# Fitting a Nanobody to the Copper Chaperone PCu(A)C

A lone arginine stands among the many methionines at our binding site. It belongs to the copper chaperone PCu(A)C from an unclassified Hyphomicrobium, and our binder is a nanobody.

The target: MKQLLLAFTTLIAATGFVAAHQFEKSGLLVLHPWTRATPEGATVGAGYLTITNNGKETDRLTGGAFEGADHVEIHEMKMDGDKMTMRQLKDGIEIRPGATVKFNPGSYHLMLMGLKNPIAKGPNIKGSLTFEKAGSVDIDYKVEDIGAMDSSDAGMGEMKMDDSKMMHDHMQ

The starting nanobody: EVQLQASGGGLVQAGGSLRLSCAASRSFYIIYLWGWYRQAPGKQRELVASIQLDGTTLYPDSVKGRFAISRDNAENTVYLQMNSLKPEDTAVYYCNTYGPGLGTFWGQGTQVTVSS

Structure prediction before any mutation:
């Protein structure tokens, strides 16, 4: 005797929804970690993300890891007079309860030091963030196109710039 | 914004030499990597040379020993010395910069034509 009930169970299992690209530990919420593909010959990269402290205690980002890099440093770009400078924040970044810290081009970034291979478009790349109190938080980085200024995961509406910028700059 | 201006292209006979240069319009950040690329009609863009901040260079086999990249950090300028030119070196040549904090910027191309 053939059973007709199996067809209903398989249809329900196909309902999905897009999970947010985020990571949480001890009240720290890490949103949309991303990196940029790098040109041939590059040995350094950049990581970007947003951290919100929904916990009750102040914490401090002190470092992290990125698969394929020797180590990760925390850097800040800022204006010094009429020049843009970049410096390492050796003491990391303090994140008070309720505070949000955004890493984006031209401001804070994670410096991905000693890349064994150039960063290429493909699967997300594993990494971690190290916090003084929360400890290590495992994350992964979405790889955006070489000209990206923002993450496609964030839903910000900014288009990837590398194709249009390259075409504009090189079609003269 | 960083603007890159490549120059030094032209027409040259096979066996000849050309020197390309590319200058960044402003020097308010560190350029970790300079690159020279070329694109011939109907072909994909290819790396010709790159030079890191520490002077480390990379060349594909097709130009190794004939081309030399150098950089002048004080002038925010990169150079490509091209010797023993061949007709297959005919292409539009492009420069770019890379820094992890701001990403990649491309210059306008300069035409190099090598006649037999």
């Amino acid at each position: 005797m053939k059973q007709l009930l199996l067809a209903f169970t398989t249809l329900i299992a196909a309902t999905g929804f897009v999970a947010a690209h985020q990571f949480e530990k001890s009240g720290l919420l890490v949103l949309h970690p991303w990196t940029r593909a790098t040109p041939e010959g590059a040995t350094v990269g950049a990581g970007y993300l947003t951290i919100t402290n929904n916990g009750k205690e102040t914490d401090r980002l002190t470092g992290g890891a990125f698969e394929g890099a020797d180590h990760v440093e925390i850097h800040e770009m800022k204006m010094d007079g009429d020049k843009m400078t970049m410096r390492q924040l050796k003491d990391g970044i303090e994140i008070r309860p309720g505070a949000t810290v955004k890493f984006n081009p031209g401001s804070y970034h994670l410096m991905l030091m000693g890349l064994k291979n150039p960063i290429a478009k493909g699967p997300n790349i594993k990494g971690s963030l190290t916090f003084e109190k929360a400890g290590s938080v495992d994350i992964d980085y979405k790889v955006e196109d070489i000209g990206a200024m923002d993450s496609s995961d964030a839903g910000m509406g900014e288009m990837k710039m590398d194709d249009s910028k390259m075409m504009h700059d090189h079609m003269q | 914004e960083v603007q890159l201006q490549a120059s030094g292209g032209g027409l040259v006979q096979a066996g000849g030499s050309l020197r390309l240069s590319c200058a960044a319009s402003r020097s308010f950040y560190i350029i970790y990597l300079w690159g020279w690329y070329r694109q011939a009609p109907g072909k994909q863009r290819e790396l010709v040379a790159s030079i890191q901040l520490d002077g480390t260079t990379l060349y594909p086999d097709s130009v190794k020993g004939r081309f030399a990249i150098s950089r002048d950090n004080a002038e925010n300028t990169v150079y490509l010395q091209m010797n023993s030119l061949k007709p297959e070196d005919t292409a539009v040549y492009y420069c770019n910069t890379y820094g992890p904090g701001l990403g990649t910027f491309w210059g306008q191309g300069t035409q190099v034509t090598v006649s037999s």

Every structure and every change in binding here is calculated, not measured. Numbering runs sequentially along each chain, without an antibody scheme. We compare each mutant with the best nanobody so far, the working design.

## Mutant 1

We begin with threonine in place of Leu33, lysine in place of Ser50 and serine in place of Pro100. Leu33, in CDR1, rests on the target's Pro39 loop, which Ser50 grazes. Pro100, in CDR3, nestles against target Val44, Gly45, Ala46 and Met111, its backbone hydrogen-bonding to Arg36 and Tyr48.

Predicted affinity is far lower. No reliable pose emerges, so the loss of nonpolar packing is only a suspect.

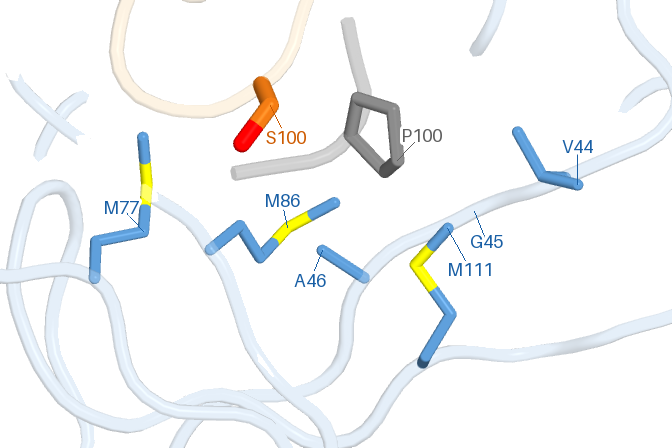
Serine (orange) in place of Pro100 (gray), overlaid on the earlier pose near target Val44 and Met111 (blue). Only one of the repeated predictions is pictured each time, with dashes for its possible hydrogen bonds; the text goes by what most predictions agree on, which may be fewer bonds.

## Mutant 2

Next come leucine in place of Tyr32 and tyrosine in place of Leu33. Tyr32 lies against target Val44, Met86 and Met111, and Leu33 against Pro39, Gly41 and Ala42.

The calculation strongly disfavors the swap and gives no trustworthy pose. Perhaps each patch needs its own side-chain shape.

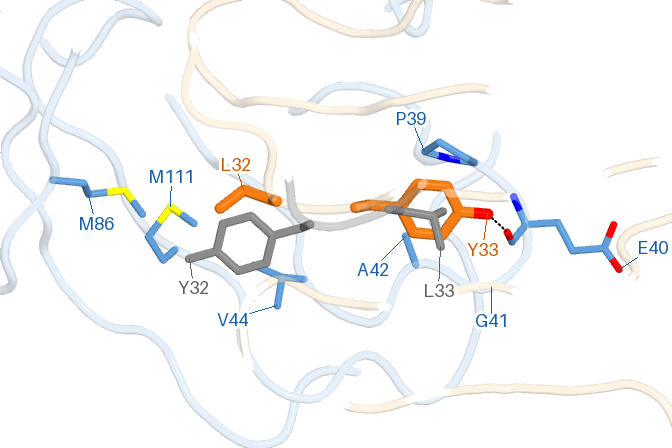
Leucine in place of Tyr32 and tyrosine in place of Leu33, near target Pro39, Val44 and Met86.

## Mutant 3

In CDR3 we have isoleucine in place of Pro100, beside target Val44, and glutamine in place of Leu102, which touches target Met77.

This is predicted to be very damaging. The pose is uncertain, but losing proline's rigidity or leucine's greasiness could be responsible.

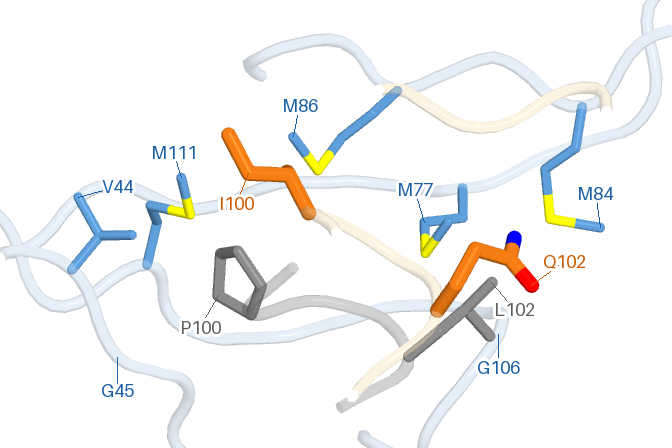
Isoleucine in place of Pro100 and glutamine in place of Leu102, overlaid on the earlier pose near target Val44 and Met77.

## Mutant 4

Now take arginine in place of Leu33, alanine in place of Gly101 and tyrosine in place of Thr104. Leu33 covers the target's Pro39 loop, Gly101 pairs backbones with target Gly106, and Thr104 skims target Pro39 and Ile146.

The mutant underperforms in silico. All three side chains grow, suggesting crowding, though we have no dependable pose to check.

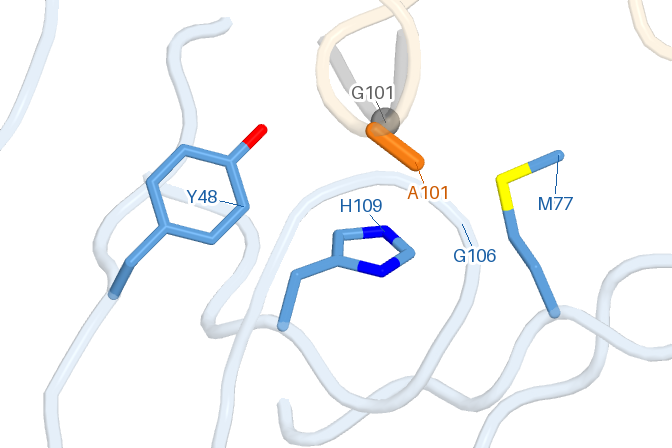
Alanine in place of Gly101, near target Tyr48 and Gly106.

## Mutant 5

Here is methionine in place of Phe28, which has no steady partner, with aspartate in place of Ser50, in CDR2 beside target Glu40 and Gly41.

Predicted affinity is lower. Asp50 hydrogen-bonds to the target's Gly41 backbone, but the pose shifts, possibly because Glu40 repels the new acid.

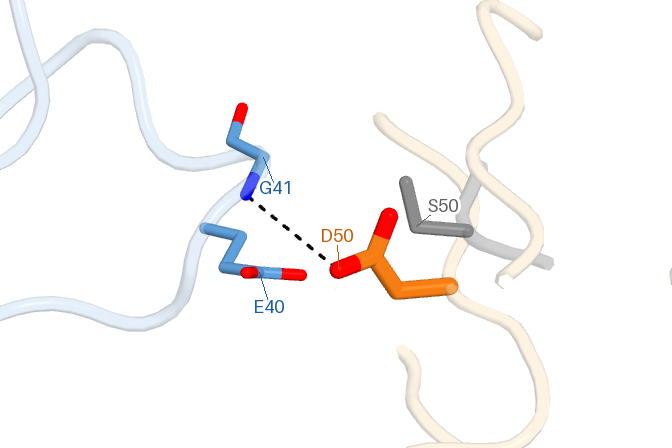
Aspartate in place of Ser50, near target Glu40 and Gly41.

## Mutant 6

Consider tyrosine in place of Phe28, valine in place of Tyr98 and arginine in place of Gly101, the partner of target Gly106. Tyr98, in CDR3, spans target Thr38, Pro39, Ala42 and Val44, and hydrogen-bonds to the Val44 backbone.

The set is heavily disfavored by the calculation, leaving no convincing pose. Valine may be too short here, or arginine too bulky.

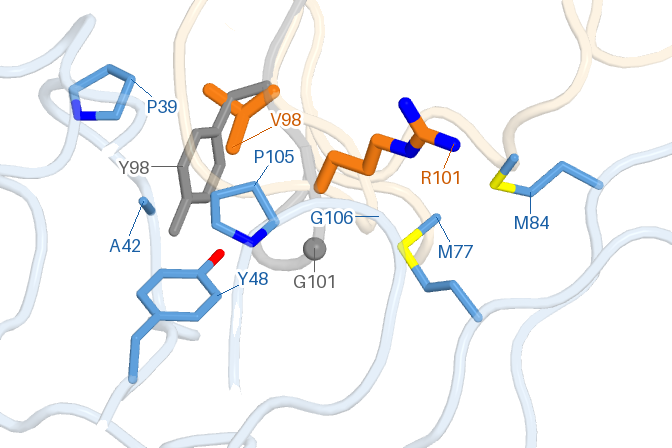
Valine in place of Tyr98 and arginine in place of Gly101, overlaid on the earlier pose near target Pro39 and Gly106.

## Mutant 7

Tyrosine in place of Phe28 returns, with glycine in place of Tyr98, the ring on the target's Pro39 loop.

This underperforms badly in silico. Without a credible pose, we can only infer that removing the ring leaves an uncompensated gap.

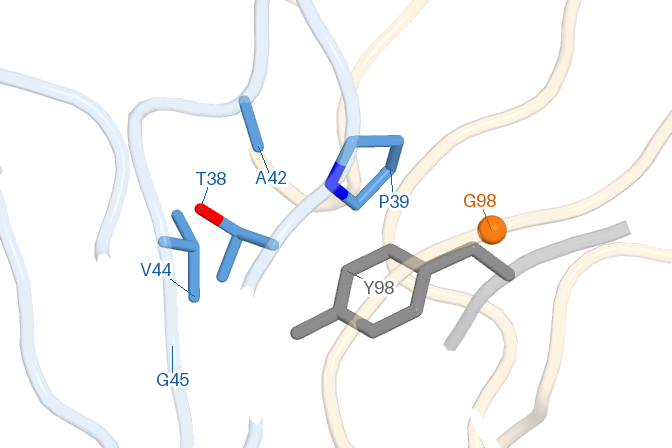
Glycine in place of Tyr98, near target Pro39, Ala42 and Val44.

## Mutant 8

We turn to asparagine in place of Tyr29, in CDR1, and tryptophan in place of Gly99, in CDR3. The old residues merely brush target Met84 and Arg36, respectively.

The pair is predicted to be advantageous and enters the working design. Asn29 pairs backbones with target Met84, touches Thr85 and hydrogen-bonds to the Met86 backbone, while Trp99 meets target Met77. Either the grip on that strand or the added packing could explain the gain.

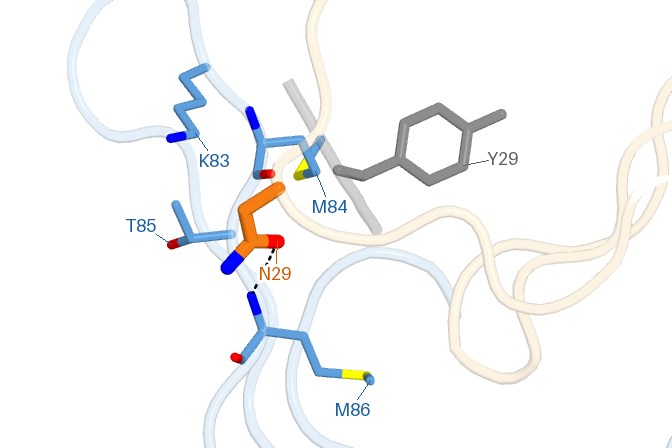
Asparagine in place of Tyr29, near target Met84, Thr85 and Met86, with the old binder overlaid on the new pose.

## Mutant 9

This mutant has histidine in place of Leu33, on the target's Pro39 loop, and arginine in place of Ser50, which just reaches target Gly41.

The calculation disfavors it. Arg50 hydrogen-bonds to the target's Glu40 backbone, but His33 loses target Gly41, and binder Gln52 loses its bond to target Thr43. Those losses may outweigh the new contact.

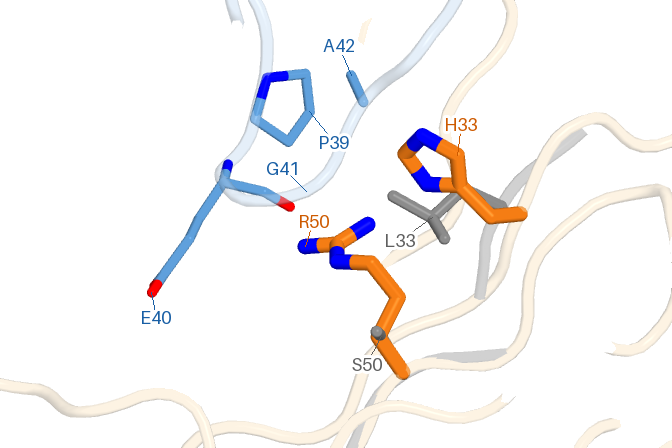
Histidine in place of Leu33 and arginine in place of Ser50, near target Pro39 and Glu40, with the old binder overlaid.

## Mutant 10

What about glycine in place of Leu33, on that same loop, and phenylalanine in place of Leu102, against target Met77?

They are predicted to be tolerated, with little change, and the working design stays. Gly33 makes no steady contact, while Phe102 touches target Met77, Gly106 and Met149 and bonds to Arg36 through its backbone. Gain and loss may cancel.

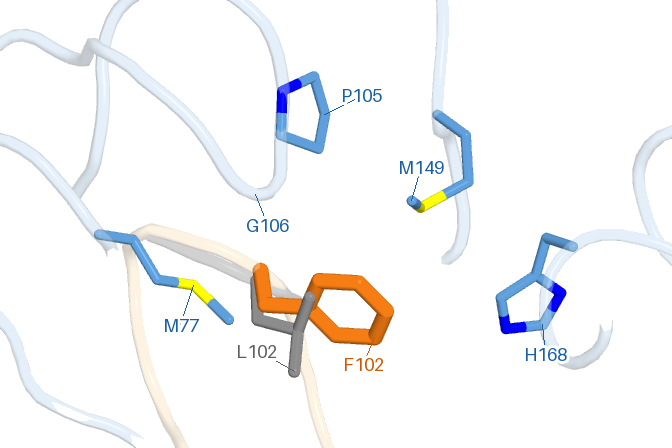
Phenylalanine in place of Leu102, near target Met77, Gly106 and Met149.

## Mutant 11

Now we have serine in place of Phe28, glutamate in place of Gln52 and valine in place of Thr104. Phe28 currently leans on target Met84; Gln52, in CDR2, hydrogen-bonds to target Thr43; Thr104 grazes target Pro39 and Ile146.

Predicted affinity is higher, and all three carry forward. Ser28 bonds to the target's Met84 backbone, Glu52 holds both backbone and side chain of Thr43, and Val104 settles against nonpolar Pro39 and Ile146. Together these probably outweigh binder Asn29's lost pairing with Met84.

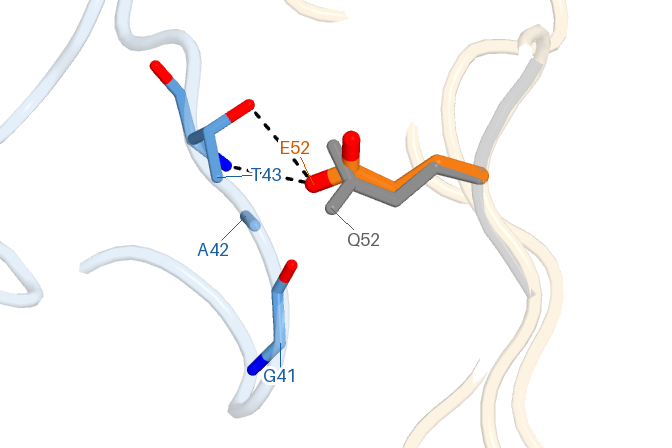
Glutamate in place of Gln52, near target Thr43, with the old binder overlaid.

## Mutant 12

Next are glutamate in place of Ser27, tyrosine in place of Asn29 and valine in place of Leu58. Ser27 pairs backbones with target Met84, Asn29 now only skims that strand, and Leu58, in CDR2, brushes target Glu40 and Gly41.

In silico, the mutant underperforms. Tyr29 touches target Met84, but Glu27 has no steady partner and nearby packing disappears, suggesting a loosened CDR1.

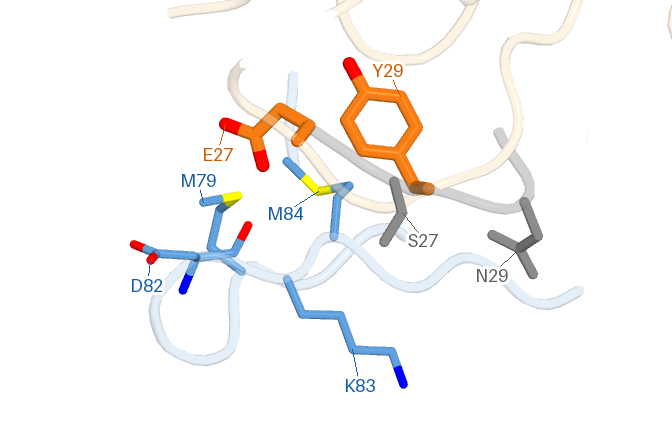
Glutamate in place of Ser27 and tyrosine in place of Asn29, near target Lys83 and Met84, with the old binder overlaid.

## Mutant 13

Take serine in place of Thr56, a CDR2 residue without steady contact, and aspartate in place of Tyr98, still on target Pro39, Ala42 and Val44.

Predicted affinity is much lower, and the pose is unresolved. In these surroundings, aspartate apparently cannot make up for the ring.

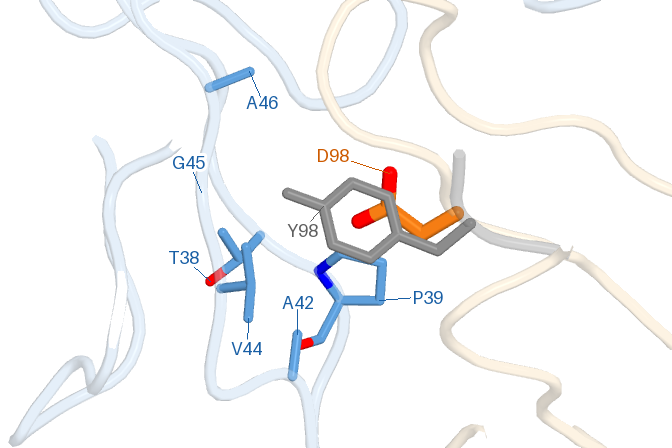
Aspartate in place of Tyr98, overlaid on the earlier pose near target Pro39 and Val44.

## Mutant 14

Here are glycine in place of Ser27, valine in place of Leu58 and valine in place of Leu102. Ser27 pairs with target Met84, Leu58 skirts target Glu40, and Leu102 covers target Met77 and Met84.

The combination is predicted to be severely damaging. Gly27 keeps the backbone bond, but Val102 reaches neither methionine, and binder Arg26 leaves target Met79. Lost methionine packing is the likely cost.

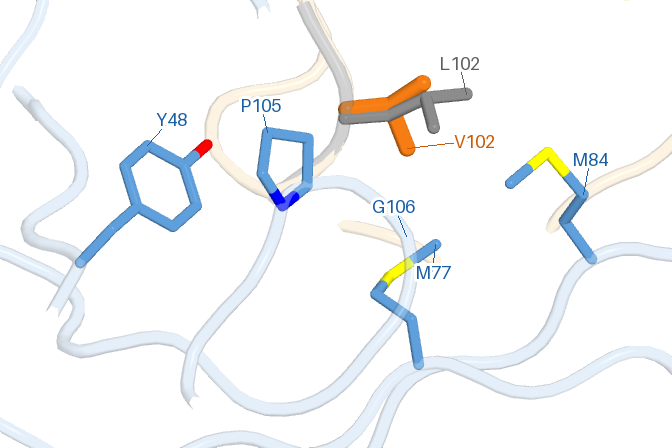
Valine in place of Leu102, near target Met77 and Met84.

## Mutant 15

Consider lysine in place of Leu53, aspartate in place of Tyr98 and serine in place of Trp99. Leu53, in CDR2, has no steady partner, Tyr98 lies on the target's Pro39 loop, and Trp99 now touches target Met84.

The calculation favors this mutant, which becomes the working design. Asp98 forms a salt bridge with target Arg36 and touches Pro39. Ser99 grazes Arg36, Lys53 remains unengaged, and binder Arg26 and Ser28 pair backbones with target Met84.

Recall that the same aspartate fares poorly in the prediction for mutant 13, beside Trp99. A smaller neighbor may let it reach the arginine, although no mutant isolates that effect.

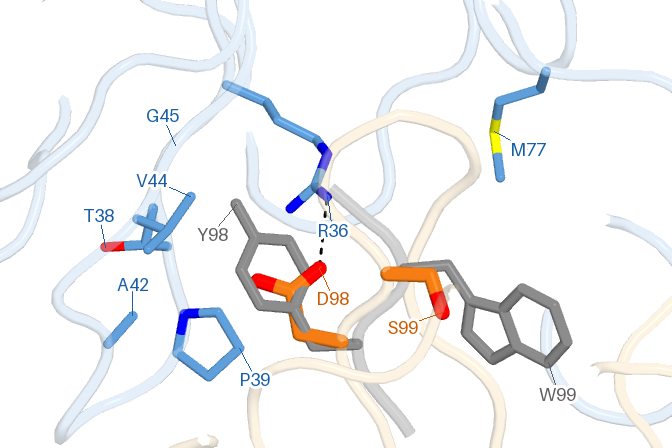
Aspartate in place of Tyr98 and serine in place of Trp99, near target Arg36, Pro39 and Met77.

## Mutant 16

Now take phenylalanine in place of Ser28, serine in place of Asn29 and serine in place of Val104. Ser28 and Asn29 bond to the target backbone at Met84 and Met86, while Val104 covers target Pro39 and Ile146.

The mutant underperforms by a wide margin in silico. Ser29 gains a backbone pairing with target Met84, but binder positions 26 and 28 lose theirs, and Ser104 gives up target Pro39. Binder Ile30 also loses methionine packing, so the damage is probably shared.

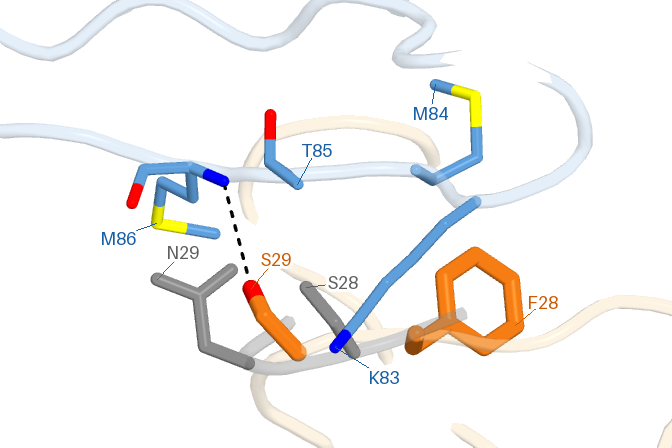
Phenylalanine in place of Ser28 and serine in place of Asn29, near target Met84 and Met86.

## What the target wants

The best design overall is mutant 15, with predicted affinity far above the start. It carries Ser28, Asn29, Glu52, Lys53, Asp98, Ser99 and Val104.

Its sequence: EVQLQASGGGLVQAGGSLRLSCAASRSSNIIYLWGWYRQAPGKQRELVASIEKDGTTLYPDSVKGRFAISRDNAENTVYLQMNSLKPEDTAVYYCNTDSPGLGVFWGQGTQVTVSS

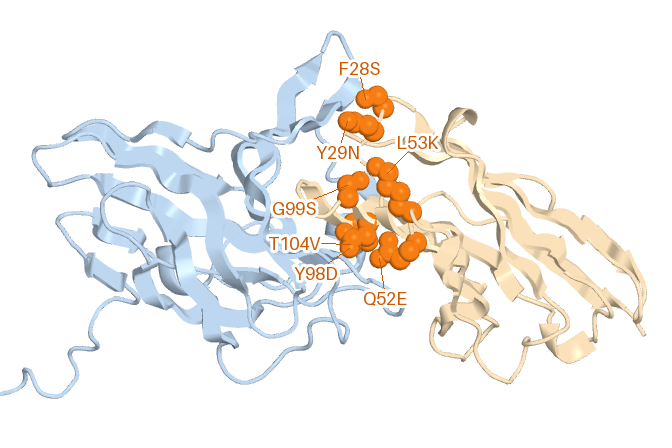
The final complex, with the target pale blue, the binder pale orange and side chains that differ from the start as orange spheres.

The predictions favor a CDR1 that hydrogen-bonds along the target backbone at Met84 and Met86, here through Arg26, Ser28 and Asn29. They favor nonpolar cover for the target's methionines and Val44, from binder Ile30, Tyr32, Pro100 and a large residue at 102, with Gly101 kept against target Gly106.

Around the target's Pro39 loop, the preferred set is binder Leu33 and Val104 for packing, with Glu52 bonding to target Thr43. The lone arginine, target Arg36, takes binder Asp98, favored only in the mutant that also brings Ser99 and Lys53.

Because the mutations come in groups, the cautions are inferences. The predictions argue against replacing binder Pro100, enlarging Gly101, shortening Leu102, charging position 50, or removing Tyr98 with no new contact to compensate.